The target is a phage tail protein from Nostocales, possibly a single domain of it.

Target sequence: MKPIRQGDVILLPVQQVEGQKIPHLTLAEGEVTGHKHRITEGNAELYEKDSTLYLRVFSESALLAHEEHKAISIPQGDWMVKIQREYEPEGWRYVAD

Starting antibody Fv, numbered sequentially along each chain: VH: EVQLVESGGGLVQPGGSLRLSCAASGFTIRDYGIHWVRQAPGKGLEWVAKIWIGNDEKYYADSVKGRFTISADTSKNTAYLQMNSLRAEDTAVYYCSRLDLGLASLALAYWGQGTLVTVSS VL: DIQMTQSPSSLSASVGDRVTITCRASQDIDDDLAWYQQKPGKAPKLLIYSDDKLASGVPSRFSGSRSGTDFTLTISSLQPEDFATYYCQQANPDPPTTFGQGTKVEIK

The predicted pose of the binder on its target:
């Protein structure tokens, strides 16, 4: 399965999620706008370990939405969340807890 | 096969209450948001409410806030719309609907056939 | 809330005619626009999502297009089964979603 992208958010397929479940489904939030990459449909859980987010999708798919990007469908499975900004690769920010 | 079947409509006096049901088959309602959309006789479509069961998020149109409550029972694979303090303007055919996540769109791909609610003295 | 202004409210056409229906959003909604067909006594049926993508089983005579906040549904050659009311809907990720007021297509 190939990586999936919405803007700066990248989902990488993994064999399993790691860390502790967190009580929300926001993958990233814009530092200036407050706009969110957020799961808005489906059955999924978000996990966090060492500042890295993992998404588990239990349903056939889940819908990842953002105010400024087209919604995308995330297949069932386990994913690691990466955020890659054009000029600041280490400026990635996950939304933990 | 995906199916949605509404029930519970009928004639009710103003100020009364009704509970509508949306029985789902061919999918698990925990996995999808369920919408209610209504259509007054001879009028257009009006979105009413949404429940995203997996995260227990509920949304309402301003016209029904405080009077209508959306809910679901996953063991019965059924969503509900509890309608209180009914008014004449609530008279409509009520549809339940769901999106198709494969389209990566919030367009409503599946619809029931509707149930008529008439609010009249 | 985003208002969807649909025009015309009704039209009369003959089988074989090219029919266009327009819908204007009160603000930028990107391509988050759907079109529905509704026949008397029936539930709406999704025709087009993401402003120009045909839903499964929808004939190719239906097409959608966008120019800024103006959206158009086109039926290239009207068929007898196309006499219906058509609705646009802004399908933005956040509620409330809103519908246009509808366009009734009648046989001339």
């Amino acid at each position: 399965m190939k990586p999936i992208r919405q803007g700066d958010v990248i989902l990488l397929p993994v064999q399993q999620v790691e860390g502790q479940k967190i009580p929300h489904l926001t993958l990233a939030e814009g530092e200036v706008t407050g706009h969110k990459h957020r799961i808005t449909e489906g059955n999924a859980e978000l996990y966090e370990k060492d500042s890295t987010l993992y998404l588990r999708v239990f349903s056939e798919s889940a819908l990842l939405a953002h105010e400024e990007h087209k919604a995308i469908s995330i297949p069932q499975g386990d994913w690691m969340v990466k955020i890659q900004r054009e000029y600041e690769p280490e400026g990635w920010r996950y939304v933990a807890d | 096969e995906v199916q949605l079947v509404e029930s519970g409509g009928g004639l009710v006096q103003p100020g009364g209450s009704l509970r509508l049901s949306c029985a789902a088959s061919g999918f698990t309602i925990r996995d999808y948001g369920i919408h209610w959309v209504r259509q007054a006789p001879g009028k257009g479509l009006e979105w009413v409410a949404k429940i995203w069961i997996g995260n227990d998020e509920k949304y309402y149109a301003d016209s029904v806030k405080g009077r209508f409550t959306i809910s679901a029972d996953t063991s019965k694979n059924t969503a509900y719309l509890q309608m209180n303090s009914l008014r004449a303007e609530d008279t409509a055919v009520y549809y339940c609907s769901r999106l198709d996540l494969g389209l990566a769109s919030l367009a409503l791909a599946y619809w029931g056939q509707g149930t008529l609610v008439t609010v009249s003295s | 809330d985003i208002q969807m202004t649909q025009s015309p409210s009704s039209l009369s056409a003959s089988v074989g005619d090219r029919v266009t229906i327009t819908c204007r959003a009160s603000q930028d909604i990107d391509d988050d626009l759907a079109w529905y067909q509704q026949k008397p006594g029936k539930a709406p049926k999704l025709l087009i999502y993401s402003d120009d993508k045909l839903a499964s089983g929808v004939p190719s005579r239906f097409s959608g297009s966008r120019s800024g906040t103006d959206f158009t549904l086109t039926i290239s050659s009207l068929q007898p089964e196309d006499f219906a009311t058509y609705y646009c809907q802004q399908a933005n990720p956040d509620p409330p979603t809103t519908f246009g007021q509808g366009t009734k297509v009648e046989i001339k």

All structures and outcomes here are computed, with the effect of each swap inferred from a predicted complex and never measured.

## Variant 1: CDR-H2 and CDR-L3

Heavy-chain Trp52Asn + Asn55Asp, with light-chain Ala91Leu, is expected to weaken the complex. In the starting parent, Trp52 lies against target Leu25 and Ile39 through Gly42, and hydrogen-bonds to the Gly42 backbone. Asn55 also touches target Leu25, while Ala91 has no lasting contact. The variant has no reliable predicted pose. Losing the broad indole ring is a plausible cause, but the swaps cannot be separated.

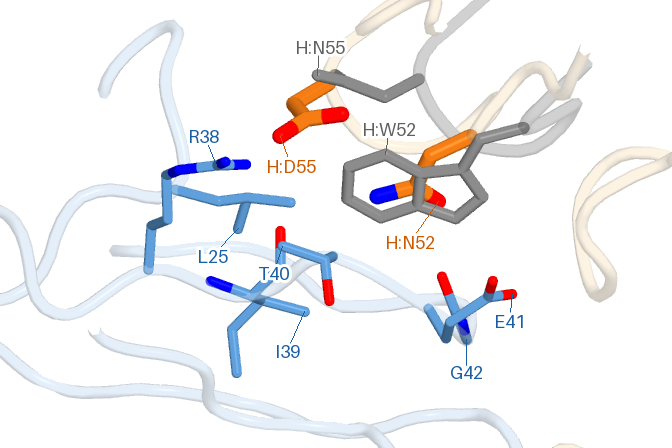
Heavy-chain Trp52Asn + Asn55Asp near target Leu25 and Arg38 through Gly42, with old side chains gray, new ones orange and target residues blue. Throughout, dashed lines are the polar contacts of just the one model drawn; the text follows the consensus of the predictions, so the two can differ.

## Variant 2: three heavy-chain loops

The heavy-chain Asp31Phe + Lys50His + Leu101Gln variant loses predicted affinity. In the parent, Asp31 meets target Gly42 and Ser59, Lys50 forms a salt bridge with target Glu41, and Leu101 rests on target Glu41 and Leu63. Histidine, shorter and mostly neutral, would be a poor substitute in that bridge, but without a dependable pose no single swap can be blamed.

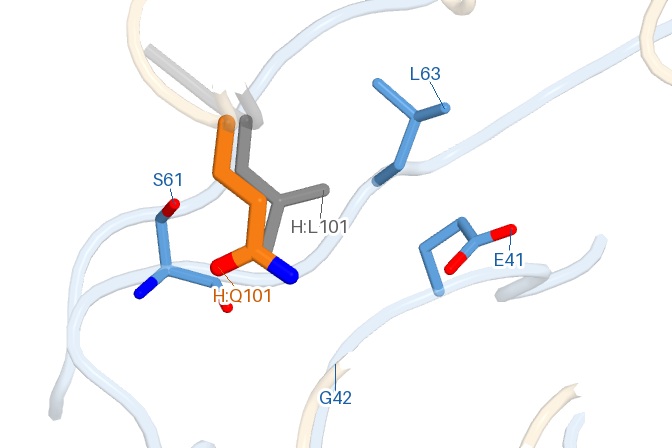
Heavy-chain Leu101Gln, laid onto the parent's pose, near target Glu41, Gly42, Ser61 and Leu63.

## Variant 3: heavy-chain 106

With heavy-chain Leu106His, predicted association is strongly favored over the parent. Leucine in this CDR-H3 position only packs against target Leu63. Histidine keeps that contact and adds a hydrogen bond to target Thr40, so its polar ring seems well suited to a spot between a hydrocarbon and a hydroxyl group.

Elsewhere, heavy-chain Asp31 and Tyr32 gain hydrogen bonds to target Asn43 and Glu60, respectively, and light-chain Asp94 is no longer close to the like-charged target Glu67. This variant becomes the parent.

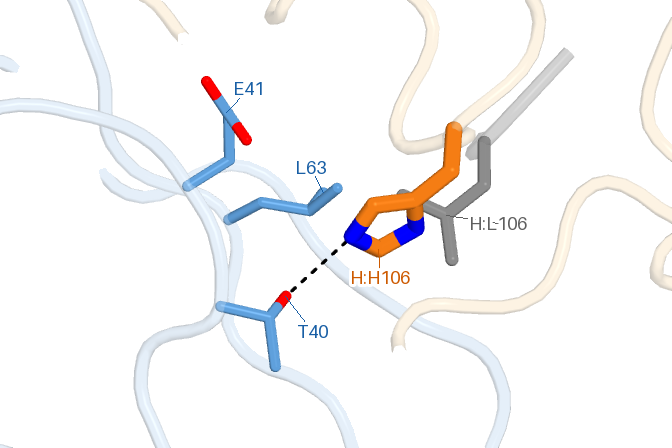
Heavy-chain Leu106His beside target Thr40, Glu41 and Leu63.

## Variant 4: heavy-chain 50

Modelled binding deteriorates after heavy-chain Lys50Trp. The lysine's salt bridge with target Glu41 disappears, and tryptophan only grazes target Thr40 and Glu41. A large neutral ring apparently cannot make up for the lost charge pair.

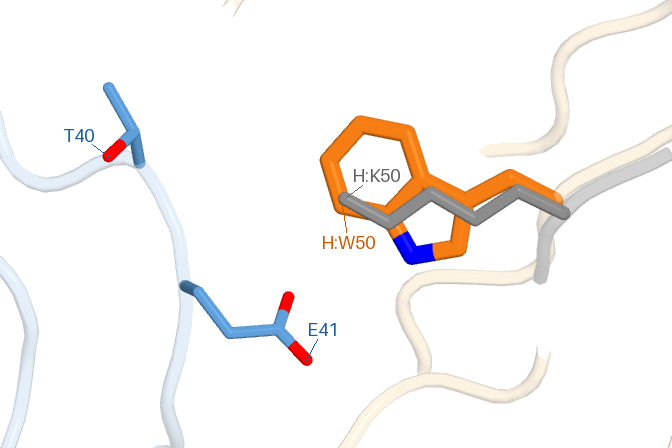
Heavy-chain Lys50Trp beside target Thr40 and Glu41.

## Variant 5: heavy-chain 99

The heavy-chain Leu99Asp variant's affinity is estimated to be far lower than the parent's. Leu99, in CDR-H3, packs against target Glu41, whereas the variant cannot be placed with confidence. Aspartate probably both removes a nonpolar cover from the glutamate and repels its charge.

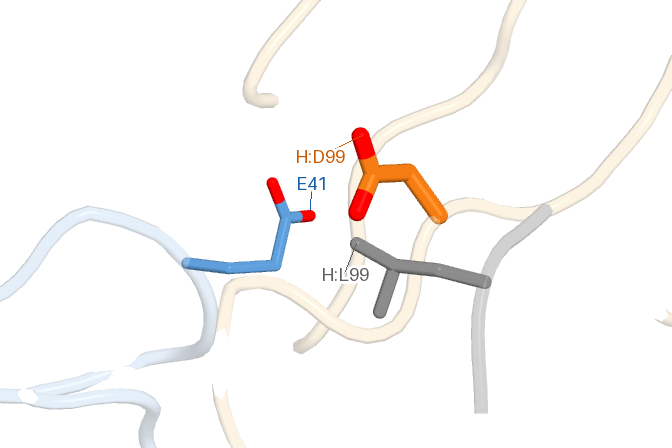
Heavy-chain Leu99Asp, laid onto the parent's pose, beside target Glu41.

## Variant 6: heavy-chain 101

Heavy-chain Leu101Pro is expected to strengthen the complex. Proline retains the leucine's packing on target Glu41 and Ser61 and its backbone hydrogen bond to target Ser73, and adds contact with target Ala62. The compact ring may fit this surface better while stiffening CDR-H3. Although heavy-chain Tyr32 loses its hydrogen bond to target Glu60, the swap is carried forward.

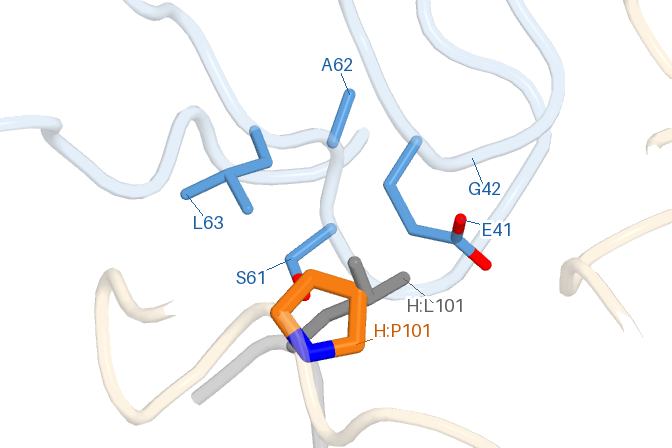
Heavy-chain Leu101Pro among target Glu41, Gly42, Ser61, Ala62 and Leu63.

## Variant 7: heavy-chain 106

The heavy-chain His106Leu variant loses much of its predicted affinity. The restored leucine still touches target Leu63 but cannot hydrogen-bond to target Thr40. A salt bridge gained between heavy-chain Glu57 and target Arg38 does not compensate. This reversal supports the inference that histidine's polar contact matters.

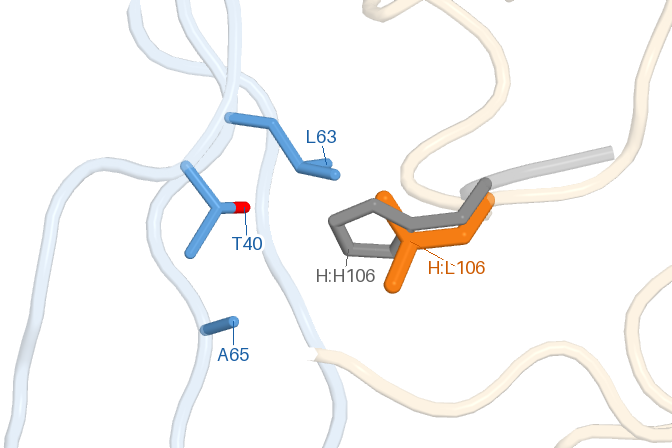
Heavy-chain His106Leu near target Thr40, Leu63 and Ala65.

## Variant 8: heavy-chain 101

With heavy-chain Pro101Glu, predicted association is strongly disfavored relative to the parent. Glutamate keeps the backbone bond to target Ser73 and adds a hydrogen bond to the target Gly42 backbone. However, it gives up packing on target Ser61 and Ala62 and brings a negative charge close to target Glu41. Repulsion and poorer fit likely outweigh the extra bond.

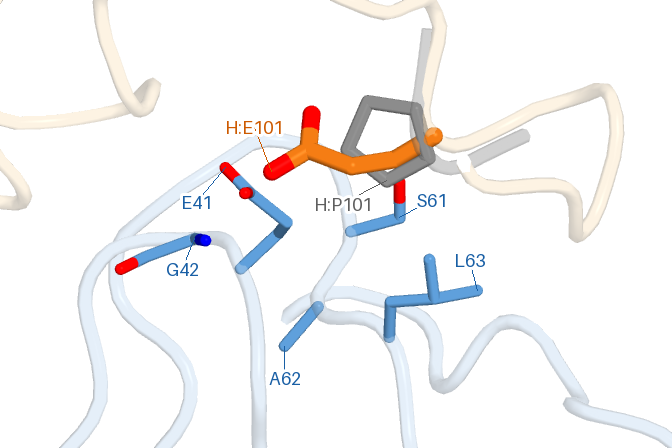
Heavy-chain Pro101Glu among target Glu41, Gly42, Ser61, Ala62 and Leu63.

## Variant 9: heavy-chain 52

Modelled binding deteriorates after heavy-chain Trp52Phe. Phenylalanine packs on target Thr40, Glu41 and Gly42 but no longer reaches Leu25 or Ile39, and it lacks the ring NH for bonding to the Gly42 backbone. Heavy-chain Asp31 and Asn55 pick up hydrogen bonds to the target backbone, yet tryptophan's size and donor group appear to be worth more.

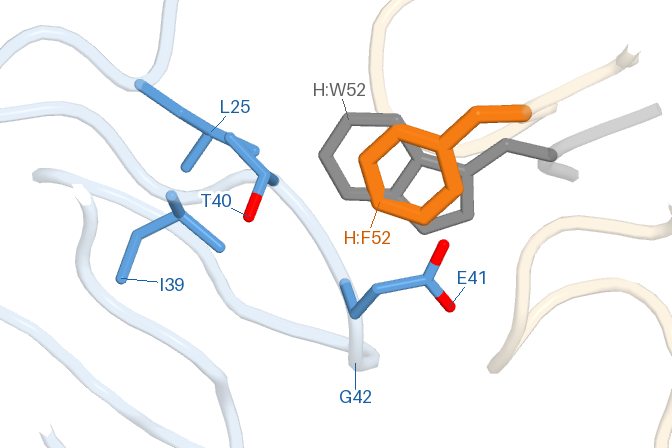
Heavy-chain Trp52Phe against target Leu25 and Ile39 through Gly42.

## Variant 10: CDR-H1 and CDR-H3

The affinity of heavy-chain Tyr32Ile + Pro101Glu + Gly102Val is estimated to be far below the parent's. Ile32 packs on target Glu41, which tyrosine only brushed, and Val102, like glycine, makes little contact. Glu101 now lies near another acid, target Glu60, and heavy-chain Asp31 lets go of target Asn43. Pro101Glu is costly even alone, so this says little about the other two swaps.

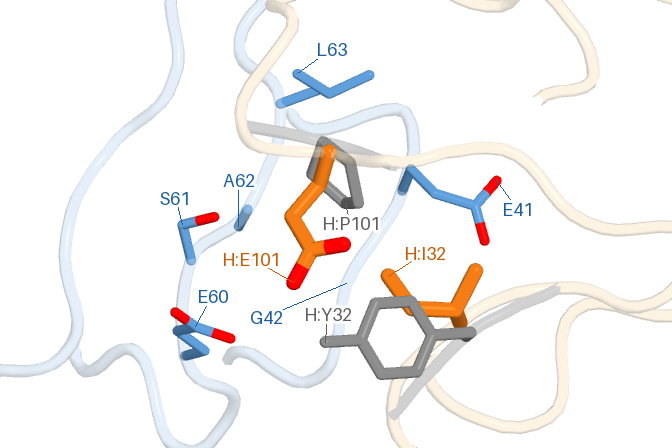
Heavy-chain Pro101Glu + Tyr32Ile near target Glu41, Gly42 and Glu60 through Leu63.

## Variant 11: heavy-chain 50

Heavy-chain Lys50Glu is expected to weaken the complex greatly. It puts an acid in place of the salt-bridge partner of target Glu41, and no trustworthy pose emerges. Attraction presumably turns into repulsion, which would explain a larger penalty than that of neutral tryptophan.

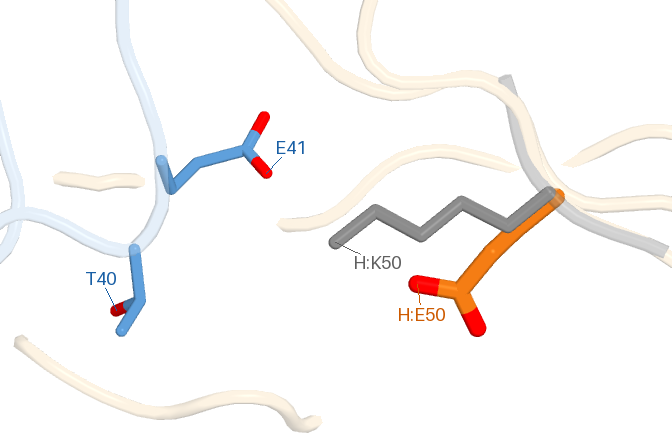
Heavy-chain Lys50Glu, laid onto the parent's pose, near target Thr40 and Glu41.

## Variant 12: CDR-H2 and CDR-H3

The heavy-chain Gly54Val + Gly102Ser + Ala104Gly variant gains predicted affinity. Both original glycines hardly touch the target, whereas Val54 packs on target Asn43 and Ser102 makes a backbone hydrogen bond to target Ser61. Gly104 gives up alanine's packing on target Ile72.

Nearby, heavy-chain Asp31 adds a backbone bond to target Asn43, and Tyr32 settles against target Ser59. The new contacts plausibly outweigh the lost one, though no swap can be credited individually. All three enter the parent.

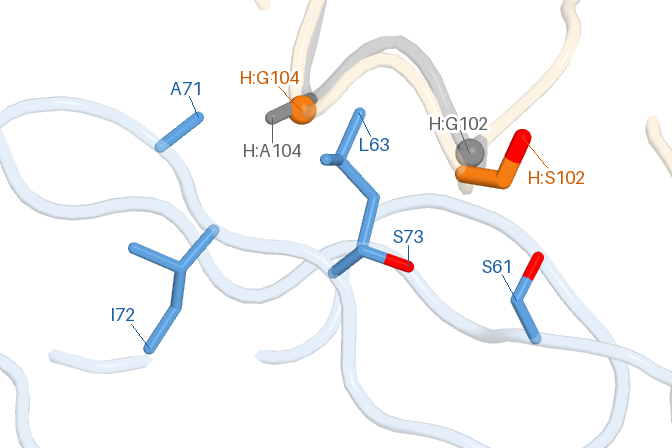
Heavy-chain Ala104Gly + Gly102Ser near target Ser61, Leu63 and Ala71 through Ser73.

## Variant 13: CDR-H1 and CDR-L3

With heavy-chain Gly33Val and light-chain Pro93Glu + Asp94Ile, predicted association is strongly disfavored. Glu93 leaves proline's contact with target Ala65, packs on target Thr40 and takes over the salt bridge to target Arg38 from position 94, where isoleucine finds no stable partner.

Val33 keeps glycine's backbone bond to target Glu41 and adds packing there, while heavy-chain Lys50 loses its salt bridge to that residue. Crowding around the glutamate is one possible cause among these changes.

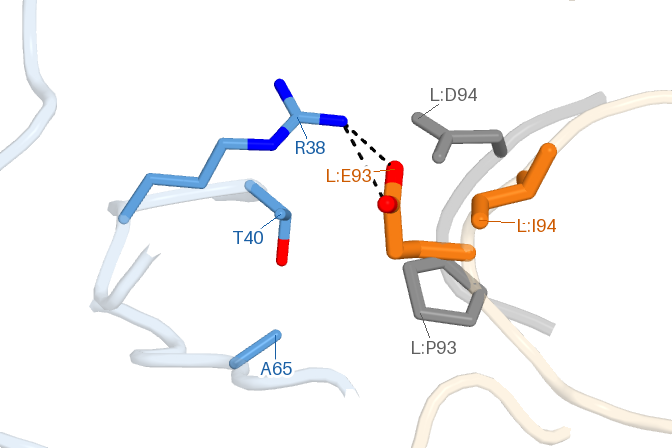
Light-chain Pro93Glu + Asp94Ile near target Arg38, Thr40 and Ala65.

## Variant 14: heavy-chain 33

Modelled binding deteriorates after heavy-chain Gly33Lys. The lysine keeps the backbone bond to target Glu41, packs against it and hydrogen-bonds to the target Thr40 backbone. Yet the heavy-chain Lys50 salt bridge disappears again, as does heavy-chain Tyr32's contact with target Ser59. Glycine's value here seems to be the room it leaves for its neighbors.

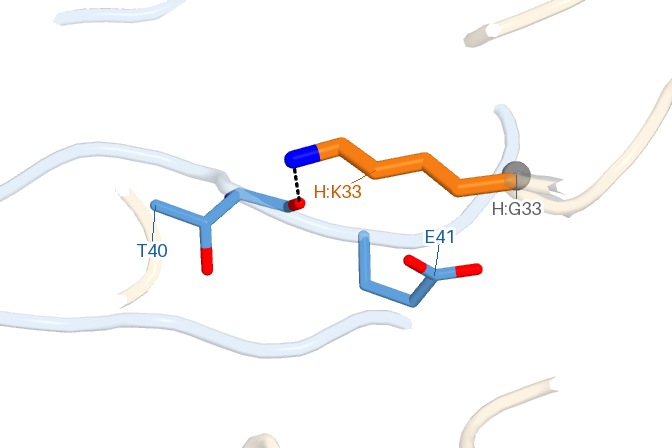
Heavy-chain Gly33Lys beside target Thr40 and Glu41.

## Variant 15: heavy-chain 31

The heavy-chain Asp31Leu variant's affinity is estimated to be far lower than the parent's. Leucine preserves the backbone bond to target Asn43 and the packing on target Asn43 and Ser59. Only the side-chain hydrogen bond to Asn43 is lost, suggesting that this polar patch needs a matching acceptor as well as contact.

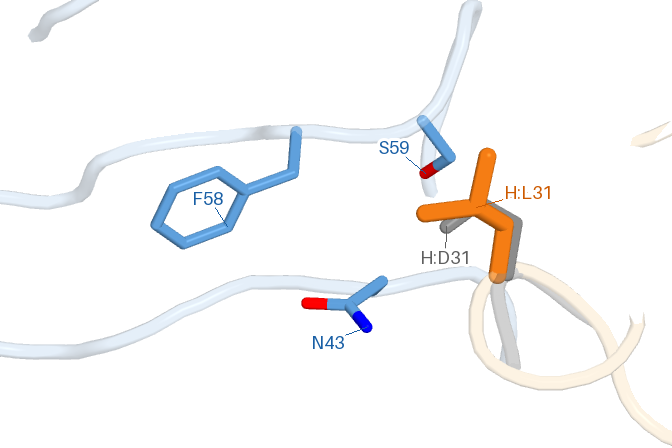
Heavy-chain Asp31Leu near target Asn43, Phe58 and Ser59.

## Variant 16: CDR-H1 and CDR-H3

Heavy-chain Asp31Glu + Pro101Lys + Gly104Lys is expected to weaken the complex greatly. Glu31 loses aspartate's bonds to target Asn43, and its backbone pairs with target Gly42 instead. Lys101 keeps proline's packing but drops the backbone bond to target Ser73, and heavy-chain Ser102 loses its bond to target Ser61. Lys104 rests on target Leu63 and Ala71, which glycine only skimmed. The long side chains may unseat the loops, but their separate effects are unknown.

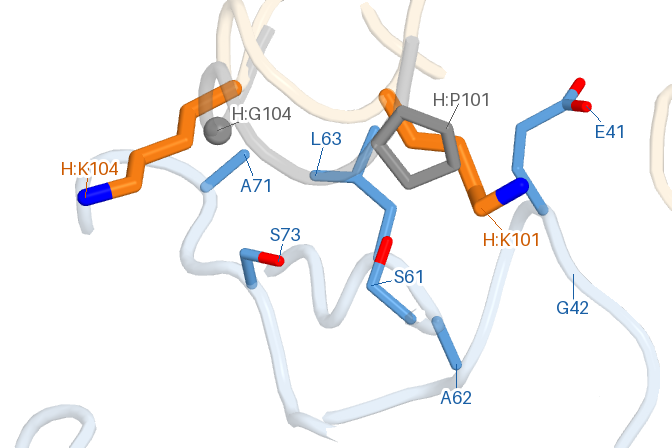
Heavy-chain Pro101Lys + Gly104Lys near target Glu41, Gly42, Ser61 through Leu63, Ala71 and Ser73.

## Variant 17: CDR-H1 and CDR-H2

The heavy-chain Asp31Glu + Gly33Arg + Asn55Gly variant loses much of its predicted affinity. Glu31 again lacks the hydrogen bonds to target Asn43, and Gly55 gives up asparagine's contact with target Leu25. Arg33 bonds to the target Thr40 backbone and forms a salt bridge with target Glu41, but heavy-chain Lys50 loses its own. The new bridge thus only replaces an existing one, which probably leaves the other losses uncompensated.

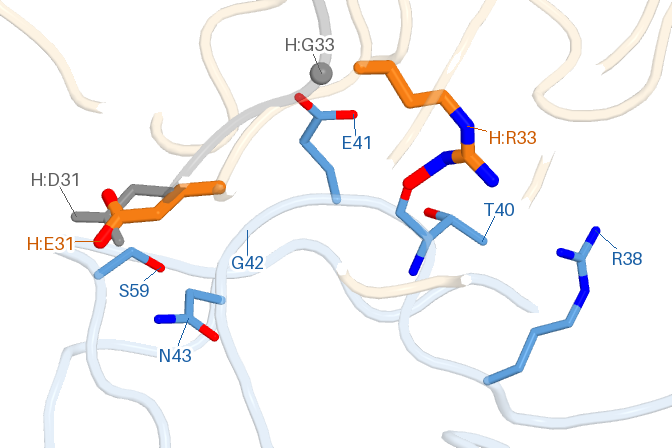
Heavy-chain Asp31Glu + Gly33Arg near target Arg38, Thr40 through Asn43, and Ser59.

## What the target asks of a binder

The best design is variant 12, carrying heavy-chain Gly54Val + Leu101Pro + Gly102Ser + Ala104Gly + Leu106His. Its interface is modelled with confidence, and it is predicted to bind far better than the starting antibody.

Final sequence: VH: EVQLVESGGGLVQPGGSLRLSCAASGFTIRDYGIHWVRQAPGKGLEWVAKIWIVNDEKYYADSVKGRFTISADTSKNTAYLQMNSLRAEDTAVYYCSRLDPSLGSHALAYWGQGTLVTVSS VL: DIQMTQSPSSLSASVGDRVTITCRASQDIDDDLAWYQQKPGKAPKLLIYSDDKLASGVPSRFSGSRSGTDFTLTISSLQPEDFATYYCQQANPDPPTTFGQGTKVEIK

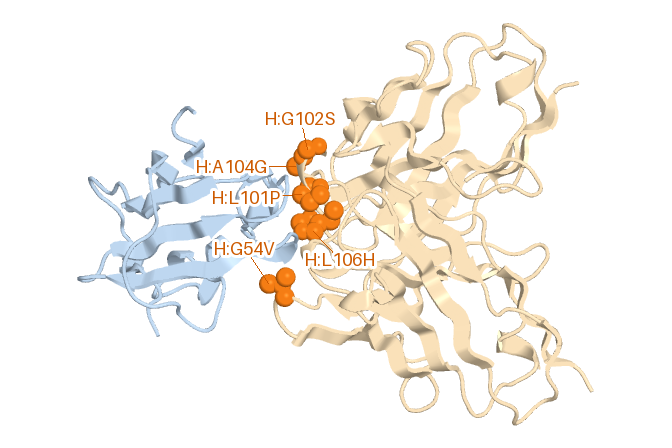
The whole final complex, with the target pale blue, the binder pale orange and side chains that differ from the start as orange spheres.

The predictions favor an interface built around target Glu41. On the heavy chain, this means lysine at 50 to pair with its charge, nonpolar leucine at 99 and compact proline at 101 to pack against it, and glycine at 33 to leave room.

Around that center, they favor heavy-chain tryptophan at 52 across target Leu25 and Ile39 through Gly42, histidine at 106 between target Thr40 and Leu63, and the short acceptor aspartate at 31 for target Asn43. Heavy-chain Val54, Ser102 and Gly104 are supported only as a group. Light-chain Asp31 and Asp94 form salt bridges with target Lys70 and Arg38, respectively, though neither is tested alone.

The predictions argue against acids at heavy-chain 50, 99 or 101, a smaller ring at 52, and purely nonpolar side chains at 31 or 106. They also disfavor added bulk at heavy-chain 33, where every replacement tried gains contacts but comes with the loss of the Lys50 salt bridge.